Antibody Fv substitutions against the HicA toxin of Nitratiruptor

This site on HicA, the toxin of a toxin-antitoxin pair, poses a mixed chemical problem. Leucines and isoleucines lie alongside histidines, exposed glycine backbone and charges of both signs, so a binder must cover nonpolar surface while accommodating the polar groups nearby. All structures and binding changes here are a computational model's predictions, and none is an experimental observation.

Target: MGLHKLQKKLEKIFSHPIPANLDWRGVENLLKHLGFTVEYTKKNHIKVIDKEGKELLLIVHNHEINSKEEITKLKHFLQEHGITDQIKL

Starting Fv: VH: QVQLVQSGAEVKKPGSSVKVSCKASGYTFTDYLLHWVRQAPGQGLEWIGYIAPKNGKTEYNQNFKDKATITADESTNTAYMELSSLRSEDTAFYFCARLFIAITYWGQGTTVTVSS VL: DIQLTQSPSSLSASVGDRVTMSCKSSQSLSDGDQLLQRLAWYQQKPGKAPKLLIYWASVLQSGVPSRFSGSGSGTDFTLTISSLQPEDIATYYCHQDDNGNTFGGGTKLEIK

Co-folded model of the target and the binder:
């Protein structure tokens, strides 16, 4: 069950057209299962850190990533890690 | 296109040292760890250590702490591994590599031969 | 420090056979919240650098034939080749980076 849910969340993040918003709790859960560390640095500021220390900064309002710019940053970060909706979990 | 290009083969006397280079291209050098891996003739792979080029932080396999020194030069996108106090059992192929989840790249390997 | 023990150390099989090999970790590679196990399988042919086949224990790397598969979690992991081909002659290594970095000792695969 867990891997199927991870796959579905990846498919949503990489959907066409780019989502207008994403639920942050779902994304946070995905990121933790993928092995990233998630830090809350200040109000609405999230730092995602890989095991090599590479960082992504995201802005989250009302428990959502609610701009296409921020979602694009998340997609590119995942792509740089070889993580897309085309991997078969 | 990511490439890791290593320096050429080395033949050394016991007690000397050697410095192997690994020049990276096709990616942002400071974004990823660069690992060194050894393979003695007919033997398996041994992880030596890594460097984080962004800040020079290193981690070593305990067996190599007194043998290997890993450095990086951001201006040339080059990592180095120096092996000190060479002995015949240091004869091996030495690889540099990015070993990051789904995105792995290996250098072509450098032969180091230690003989009298 | 995590040790990876591969078995068998060598294996001989015929073209078309189903081949399995084992990698056992001295400590669980599961970390509470993390579903994906940070265990990889590499194929190495003589004189060549290793090639990634499988990562996260079970995810097939792009460009790797579908006859390769990985399974397992915690401490016990398996690489399977569903129908052995002549080009699969190689030594296979597991690798973990969940805590430090460790390679297994390898399984040498030969054709009968």
């Amino acid at each position: 069950m867990g891997l199927h849910k991870l796959q579905k969340k990846l498919e949503k993040i990489f959907s066409h057209p780019i989502p207008a918003n994403l639920d942050w709790r779902g994304v946070e859960n995905l990121l933790k299962h993928l092995g990233f560390t998630v830090e809350y640095t200040k109000k609405n500021h999230i730092k995602v850190i890989d095991k090599e220390g590479k960082e992504l900064l995201l802005i989250v309002h009302n428990h959502e990533i609610n701009s296409k710019e921020e979602i694009t940053k998340l997609k590119h970060f995942l792509q740089e890690h070889g993580i897309t909706d085309q991997i078969k979990l | 296109q990511v490439q890791l290009v290593q320096s050429g083969a080395e033949v050394k006397k016991p007690g000397s040292s050697v410095k192997v280079s690994c020049k990276a291209s096709g990616y942002t050098f400071t974004d990823y760890l660069l690992h060194w891996v050894r393979q003695a003739p007919g033997q398996g792979l041994e992880w030596i250590g890594y460097i984080a080029p962004k800040n020079g932080k290193t981690e070593y396999n305990q067996n190599f702490k007194d043998k290997a020194t890993i450095t990086a030069d951001e201006s040339t996108n080059t990592a180095y591994m120096e092996l000190s106090s060479l002995r015949s059992e240091d004869t091996a192929f030495y690889f540099c590599a990015r070993l990051f989840i789904a995105i792995t790249y290996w250098g072509q390997g450098t032969t180091v031969t230690v003989s009298s | 420090d995590i040790q990876l023990t591969q078995s068998p150390s060598s294996l001989s099989a015929s073209v078309g056979d189903r081949v399995t090999m084992s990698c056992k970790s001295s400590q669980s590679l599961s970390d509470g919240d993390q579903l994906l196990q940070r265990l990889a399988w590499y194929q190495q042919k003589p004189g060549k650098a290793p090639k990634l086949l499988i990562y996260w224990a079970s995810v097939l790397q792009s460009g790797v034939p579908s006859r390769f598969s990985g399974s397992g979690s915690g401490t016990d992991f398996t690489l399977t080749i569903s129908s052995l081909q002549p080009e699969d002659i190689a030594t296979y290594y597991c690798h973990q980076d969940d805590n430090g970095n460790t390679f297994g000792g390898g399984t040498k695969l030969e054709i009968k």

H: and L: mark the binder's heavy and light chains, each numbered sequentially; unprefixed residues belong to the target. Each candidate is built from and compared with the reference, the best design so far.

Candidate 1. With H:I103→L in CDR-H3 and L:L35→W in CDR-L1, predicted affinity decreases sharply. H:I103 lies against H81 and G82, and L:L35 against G2 and H33, but the candidate has no reliable bound structure. The bulky indole may not fit, although the two substitutions cannot be separated.

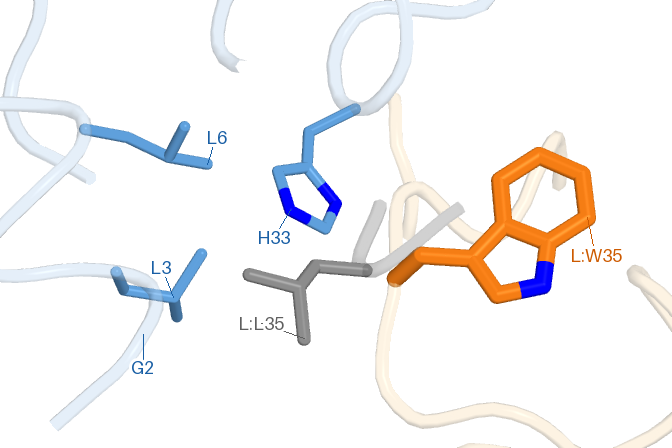
L:L35→W overlaid on the reference pose near G2, L3, L6 and H33, with the old side chain gray, the new one orange and target residues blue. Here and below, any dashes link polar atoms that lie close in one sampled model; the text goes by what most predictions agree on, which may be fewer bonds.

Candidate 2. H:A102→P in CDR-H3 and L:D98→E in CDR-L3 make the modelled interaction stronger. Alanine only grazes H81 and G82, whereas the proline ring rests on both. The longer glutamate keeps the backbone hydrogen bond to K51 and adds a salt bridge. Nearby packing shifts, with gains at L3, K54 and E80 and losses at L6 and L34. Either substitution could be responsible, and both enter the reference.

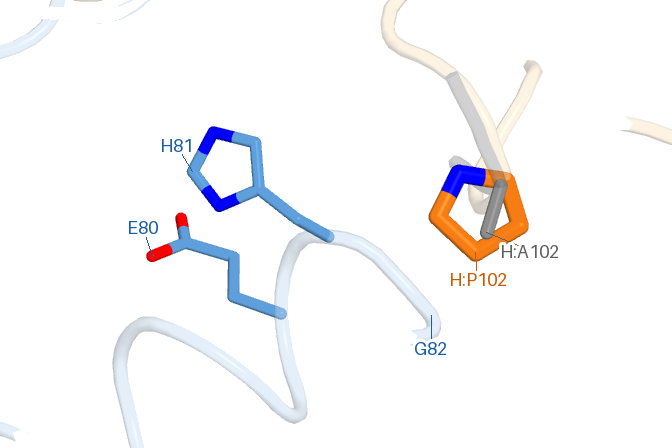
H:A102→P beside E80, H81 and G82, with the old binder overlaid on the new pose.

Candidate 3. The pair L:D33→L in CDR-L1 and L:D97→N in CDR-L3 is predicted to bind better. Direct contacts do not explain this: leucine touches H33 less than aspartate does, and position 97 stays at the fringe of K51. However, L:L35 gains packing on L6, and L:R38 a hydrogen bond to the L34 backbone. Removing two negative charges may let CDR-L1 settle differently. Both substitutions carry forward.

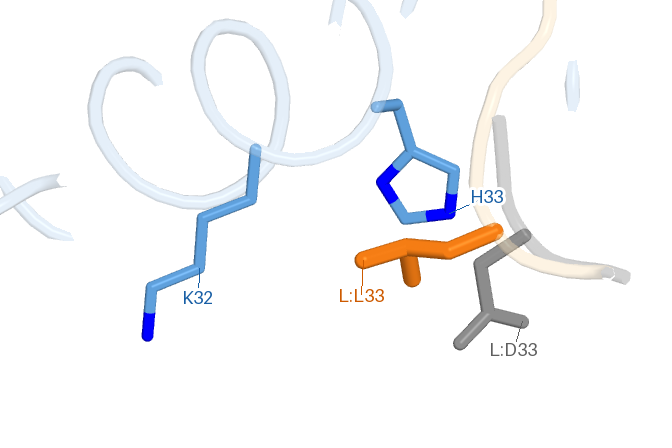
L:D33→L next to K32 and H33.

Candidate 4. The framework substitution L:Y55→D greatly weakens the modelled interaction. Tyrosine covers G82 and hydrogen-bonds to its backbone; with aspartate, the model finds no dependable binding arrangement. A short carboxylate probably cannot replace the ring's coverage and is costly to bury. The reference stands.

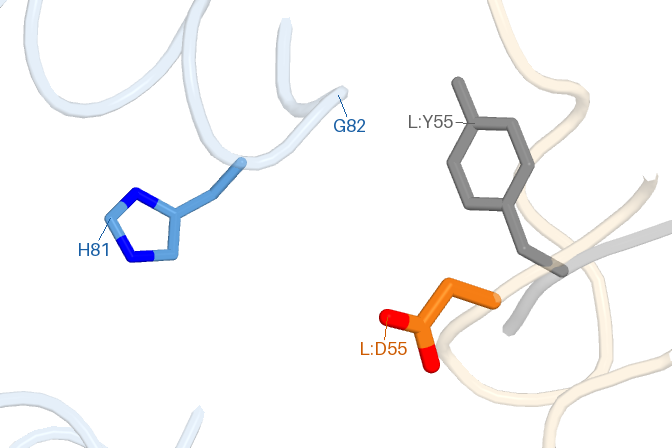
L:Y55→D near H81 and G82.

Candidate 5. L:L35→G brings a large decrease in predicted affinity. This leucine contacts L3, L6, H33 and L89, and its backbone hydrogen-bonds to that of H33. Glycine retains only a glancing contact with H33. The side chain appears to anchor CDR-L1 on the nonpolar patch, so the reference keeps it.

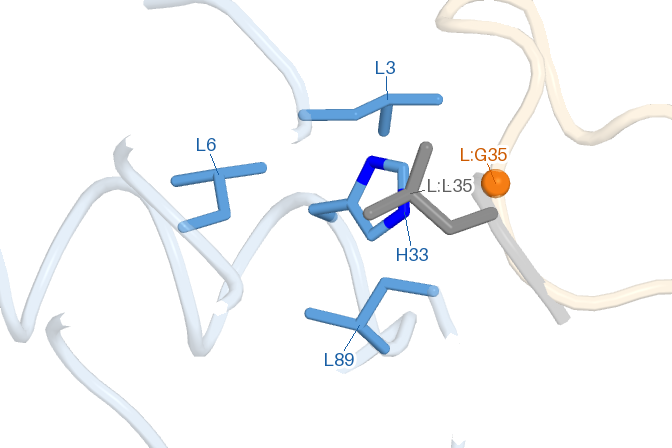
L:L35→G among L3, L6, H33 and L89.

Candidate 6. Combining L:L33→F with L:E98→V gives a design predicted to bind worse. Phenylalanine makes fuller contact with H33, but valine gives up the K51 salt bridge and has no lasting target contact. L:L36 also leaves L89. The lost charge pair plausibly outweighs the added packing, and neither substitution is kept.

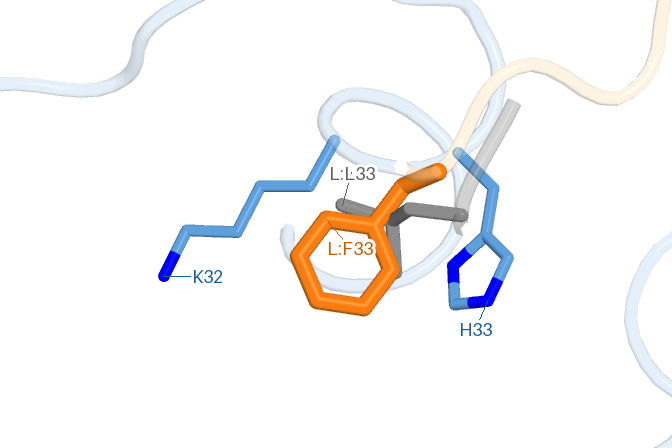
L:L33→F beside K32 and H33.

Candidate 7. H:L99→N and H:P102→R, both in CDR-H3, decrease predicted affinity steeply. In the reference, H:L99 only brushes E52 while the proline sits on H81 and G82. The candidate cannot be placed on the target with confidence. The two polar replacements may disturb the loop's shape, but their separate effects are unknown.

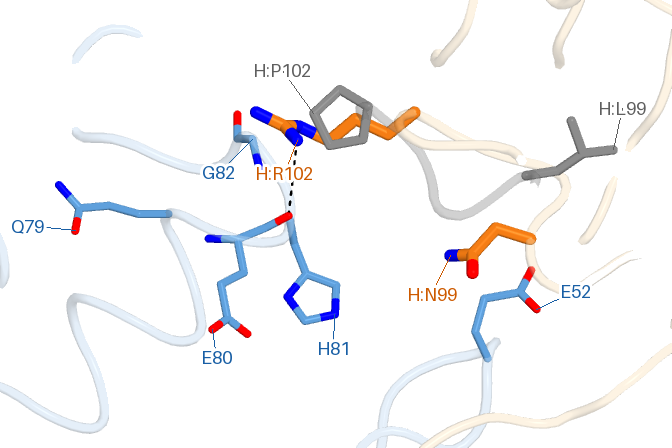
H:P102→R and H:L99→N with E52, Q79, E80, H81 and G82.

Candidate 8. Under H:L99→Q and L:L36→G, the modelled interaction gets much weaker. No trustworthy complex emerges. Glycine removes a CDR-L1 side chain that spans L34, I87 and L89, a plausible cause. Yet this is also the second polar replacement of H:L99 to accompany such a result, so that leucine may support its loop despite its minimal target contact.

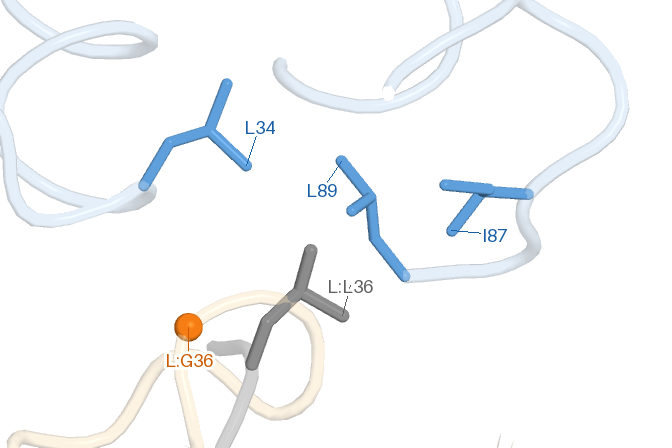
L:L36→G overlaid on the reference pose near L34, I87 and L89.

Candidate 9. Predicted affinity decreases with H:L33→Y in CDR-H1 plus H:P102→R. Tyrosine extends the contact from E52 to G53. Arginine hydrogen-bonds to the Q79 and E80 backbone and lies along E80 and G82, but abandons H81. Other hydrogen bonds form to E52 and E80, while L:L36 loses L89 and L:Y55 loses its bond to G82. The new polar contacts apparently do not compensate. A bound structure survives here, suggesting that arginine alone does not account for candidate 7.

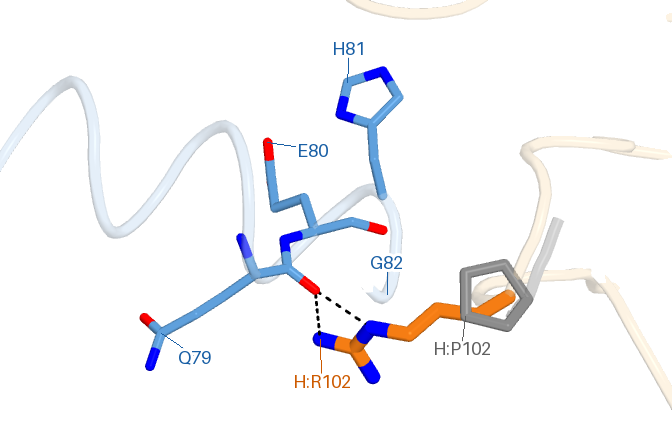
H:P102→R alongside Q79, E80, H81 and G82.

Candidate 10. A design carrying L:R38→S in CDR-L1 and L:W56→V in CDR-L2 is predicted to bind far worse. Serine replaces a like-charge approach to K51 with a hydrogen bond, but forfeits arginine's packing there and its bond to the L34 backbone. Valine loses tryptophan's bond to the H81 backbone and its contact with I83. L:L35 and L:L36 also slip from L6 and L89, respectively. Shrinking both residues seems to cost more than relieving the repulsion returns.

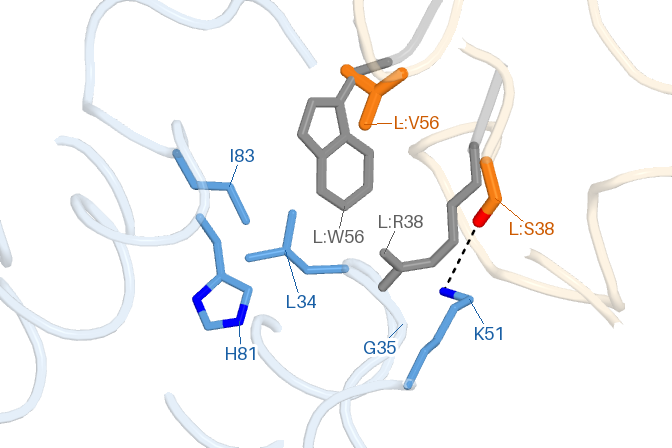
L:R38→S and L:W56→V with L34, G35, K51, H81 and I83.

Candidate 11. L:L36→I together with L:N97→S weakens the modelled interaction substantially. Isoleucine keeps L34 but misses I87 and L89, while serine remains as marginal to K51 as asparagine. L:R38 loses its bond to L34, despite gains elsewhere around E80, H81 and G82. The contacts point toward position 36, where branching close to the backbone may spoil the fit, though the substitution is not isolated.

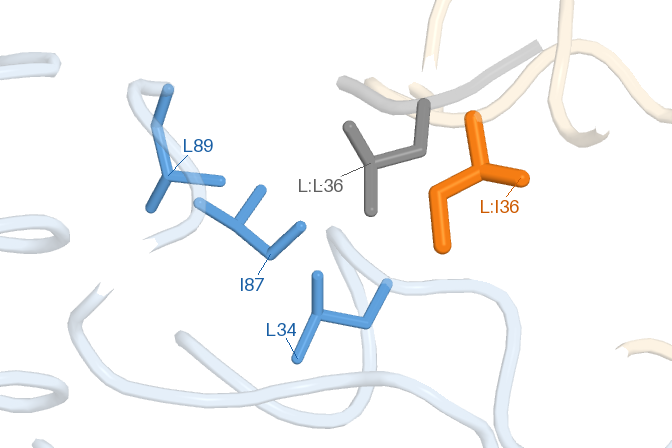
L:L36→I facing L34, I87 and L89.

Candidate 12. H:P102→G on its own decreases predicted affinity. Contact with H81 and G82 disappears, as does the bond from L:R38 to the L34 backbone. Proline likely supplies both a packing surface and loop rigidity, and it stays in the reference.

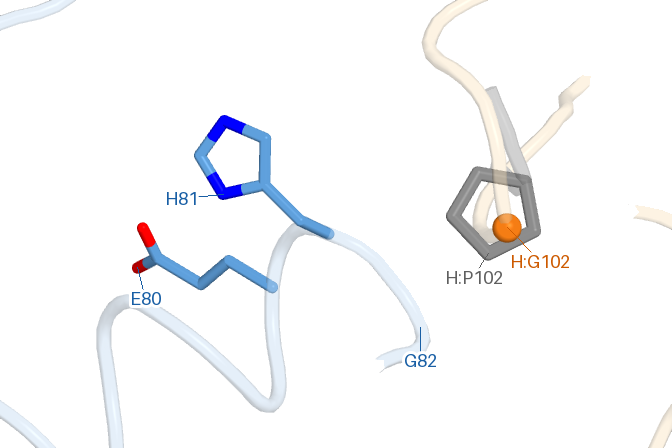
H:P102→G near E80, H81 and G82.

Candidate 13. With L:V59→P in CDR-L2, the Fv is predicted to bind worse. Both residues rest on I87, so the contacts leave the result unexplained. Proline's backbone restriction may suit this loop poorly, and valine remains.

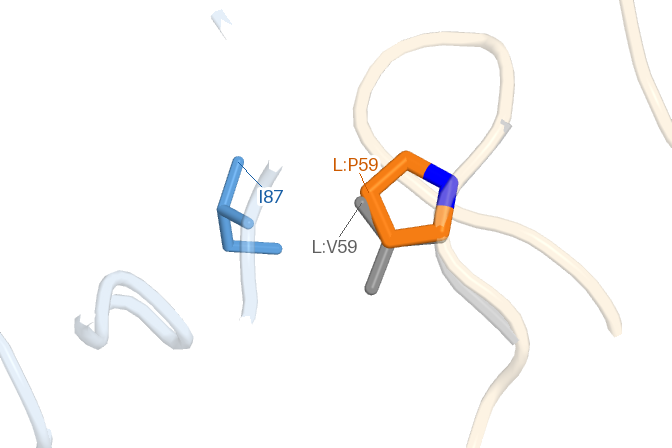
L:V59→P against I87.

Candidate 14. H:L33→N increases predicted affinity. Asparagine preserves leucine's packing on E52 and adds a hydrogen bond to its backbone, while neighboring H:H35 also bonds to E52. A small amide seems better matched to this polar spot. The gain comes despite losing the L:Y55 bond to G82, suggesting that this tyrosine matters mainly for its ring. This candidate becomes the reference.

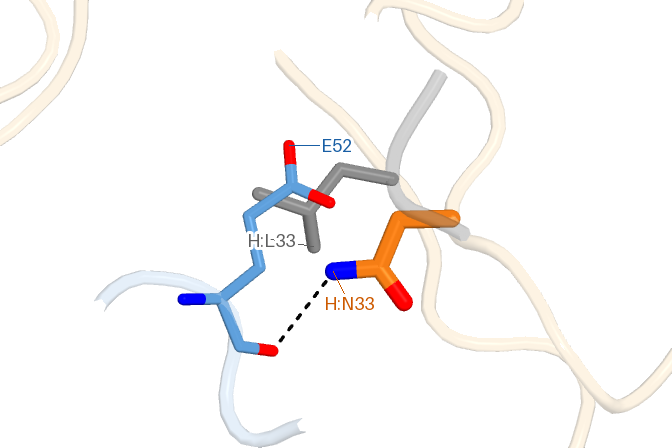
H:L33→N beside E52.

Candidate 15. H:F100→H in CDR-H3 and L:N99→I in CDR-L3 leave predicted affinity essentially unchanged. Histidine keeps the H81 contact and exchanges packing on K54 and E80 for a hydrogen bond to D50, perhaps an even trade. Neither residue at light-chain position 99 engages the target consistently. The reference stands.

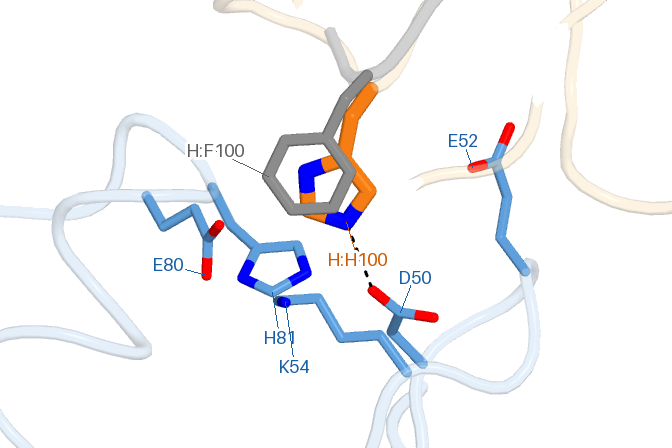
H:F100→H among D50, E52, K54, E80 and H81.

Candidate 14 is the best design overall, carrying H:L33→N, H:A102→P, L:D33→L, L:D97→N and L:D98→E. It is predicted to bind far better than the starting Fv, with a confidently modelled interface.

Final Fv: VH: QVQLVQSGAEVKKPGSSVKVSCKASGYTFTDYNLHWVRQAPGQGLEWIGYIAPKNGKTEYNQNFKDKATITADESTNTAYMELSSLRSEDTAFYFCARLFIPITYWGQGTTVTVSS VL: DIQLTQSPSSLSASVGDRVTMSCKSSQSLSDGLQLLQRLAWYQQKPGKAPKLLIYWASVLQSGVPSRFSGSGSGTDFTLTISSLQPEDIATYYCHQNENGNTFGGGTKLEIK

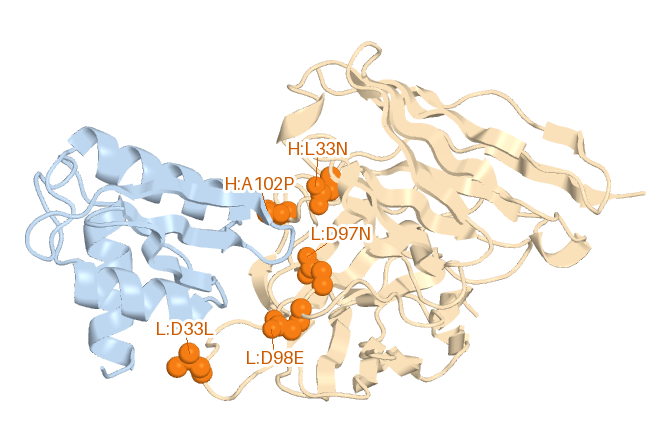
The final complex, with the target pale blue, the binder pale orange and side chains that differ from the start as orange spheres.

Against this target, the predictions favor leucines at L:35 and L:36 covering the patch formed by L3, L6, H33, L34, I87 and L89, with valine at L:59 on I87. Around H81, G82 and I83 they favor rings: H:P102, L:Y55, L:W56 and H:F100, where histidine also appears tolerable. The polar edge is best served by a small amide at H:33 for E52 and, judging from paired substitutions, glutamate at L:98 for K51 and arginine at L:38 for the L34 backbone. The predictions disfavor glycine at the packing positions, aspartate at L:55 and proline at L:59. With less certainty, they also argue against reshaping the two anchoring leucines or making H:L99 polar.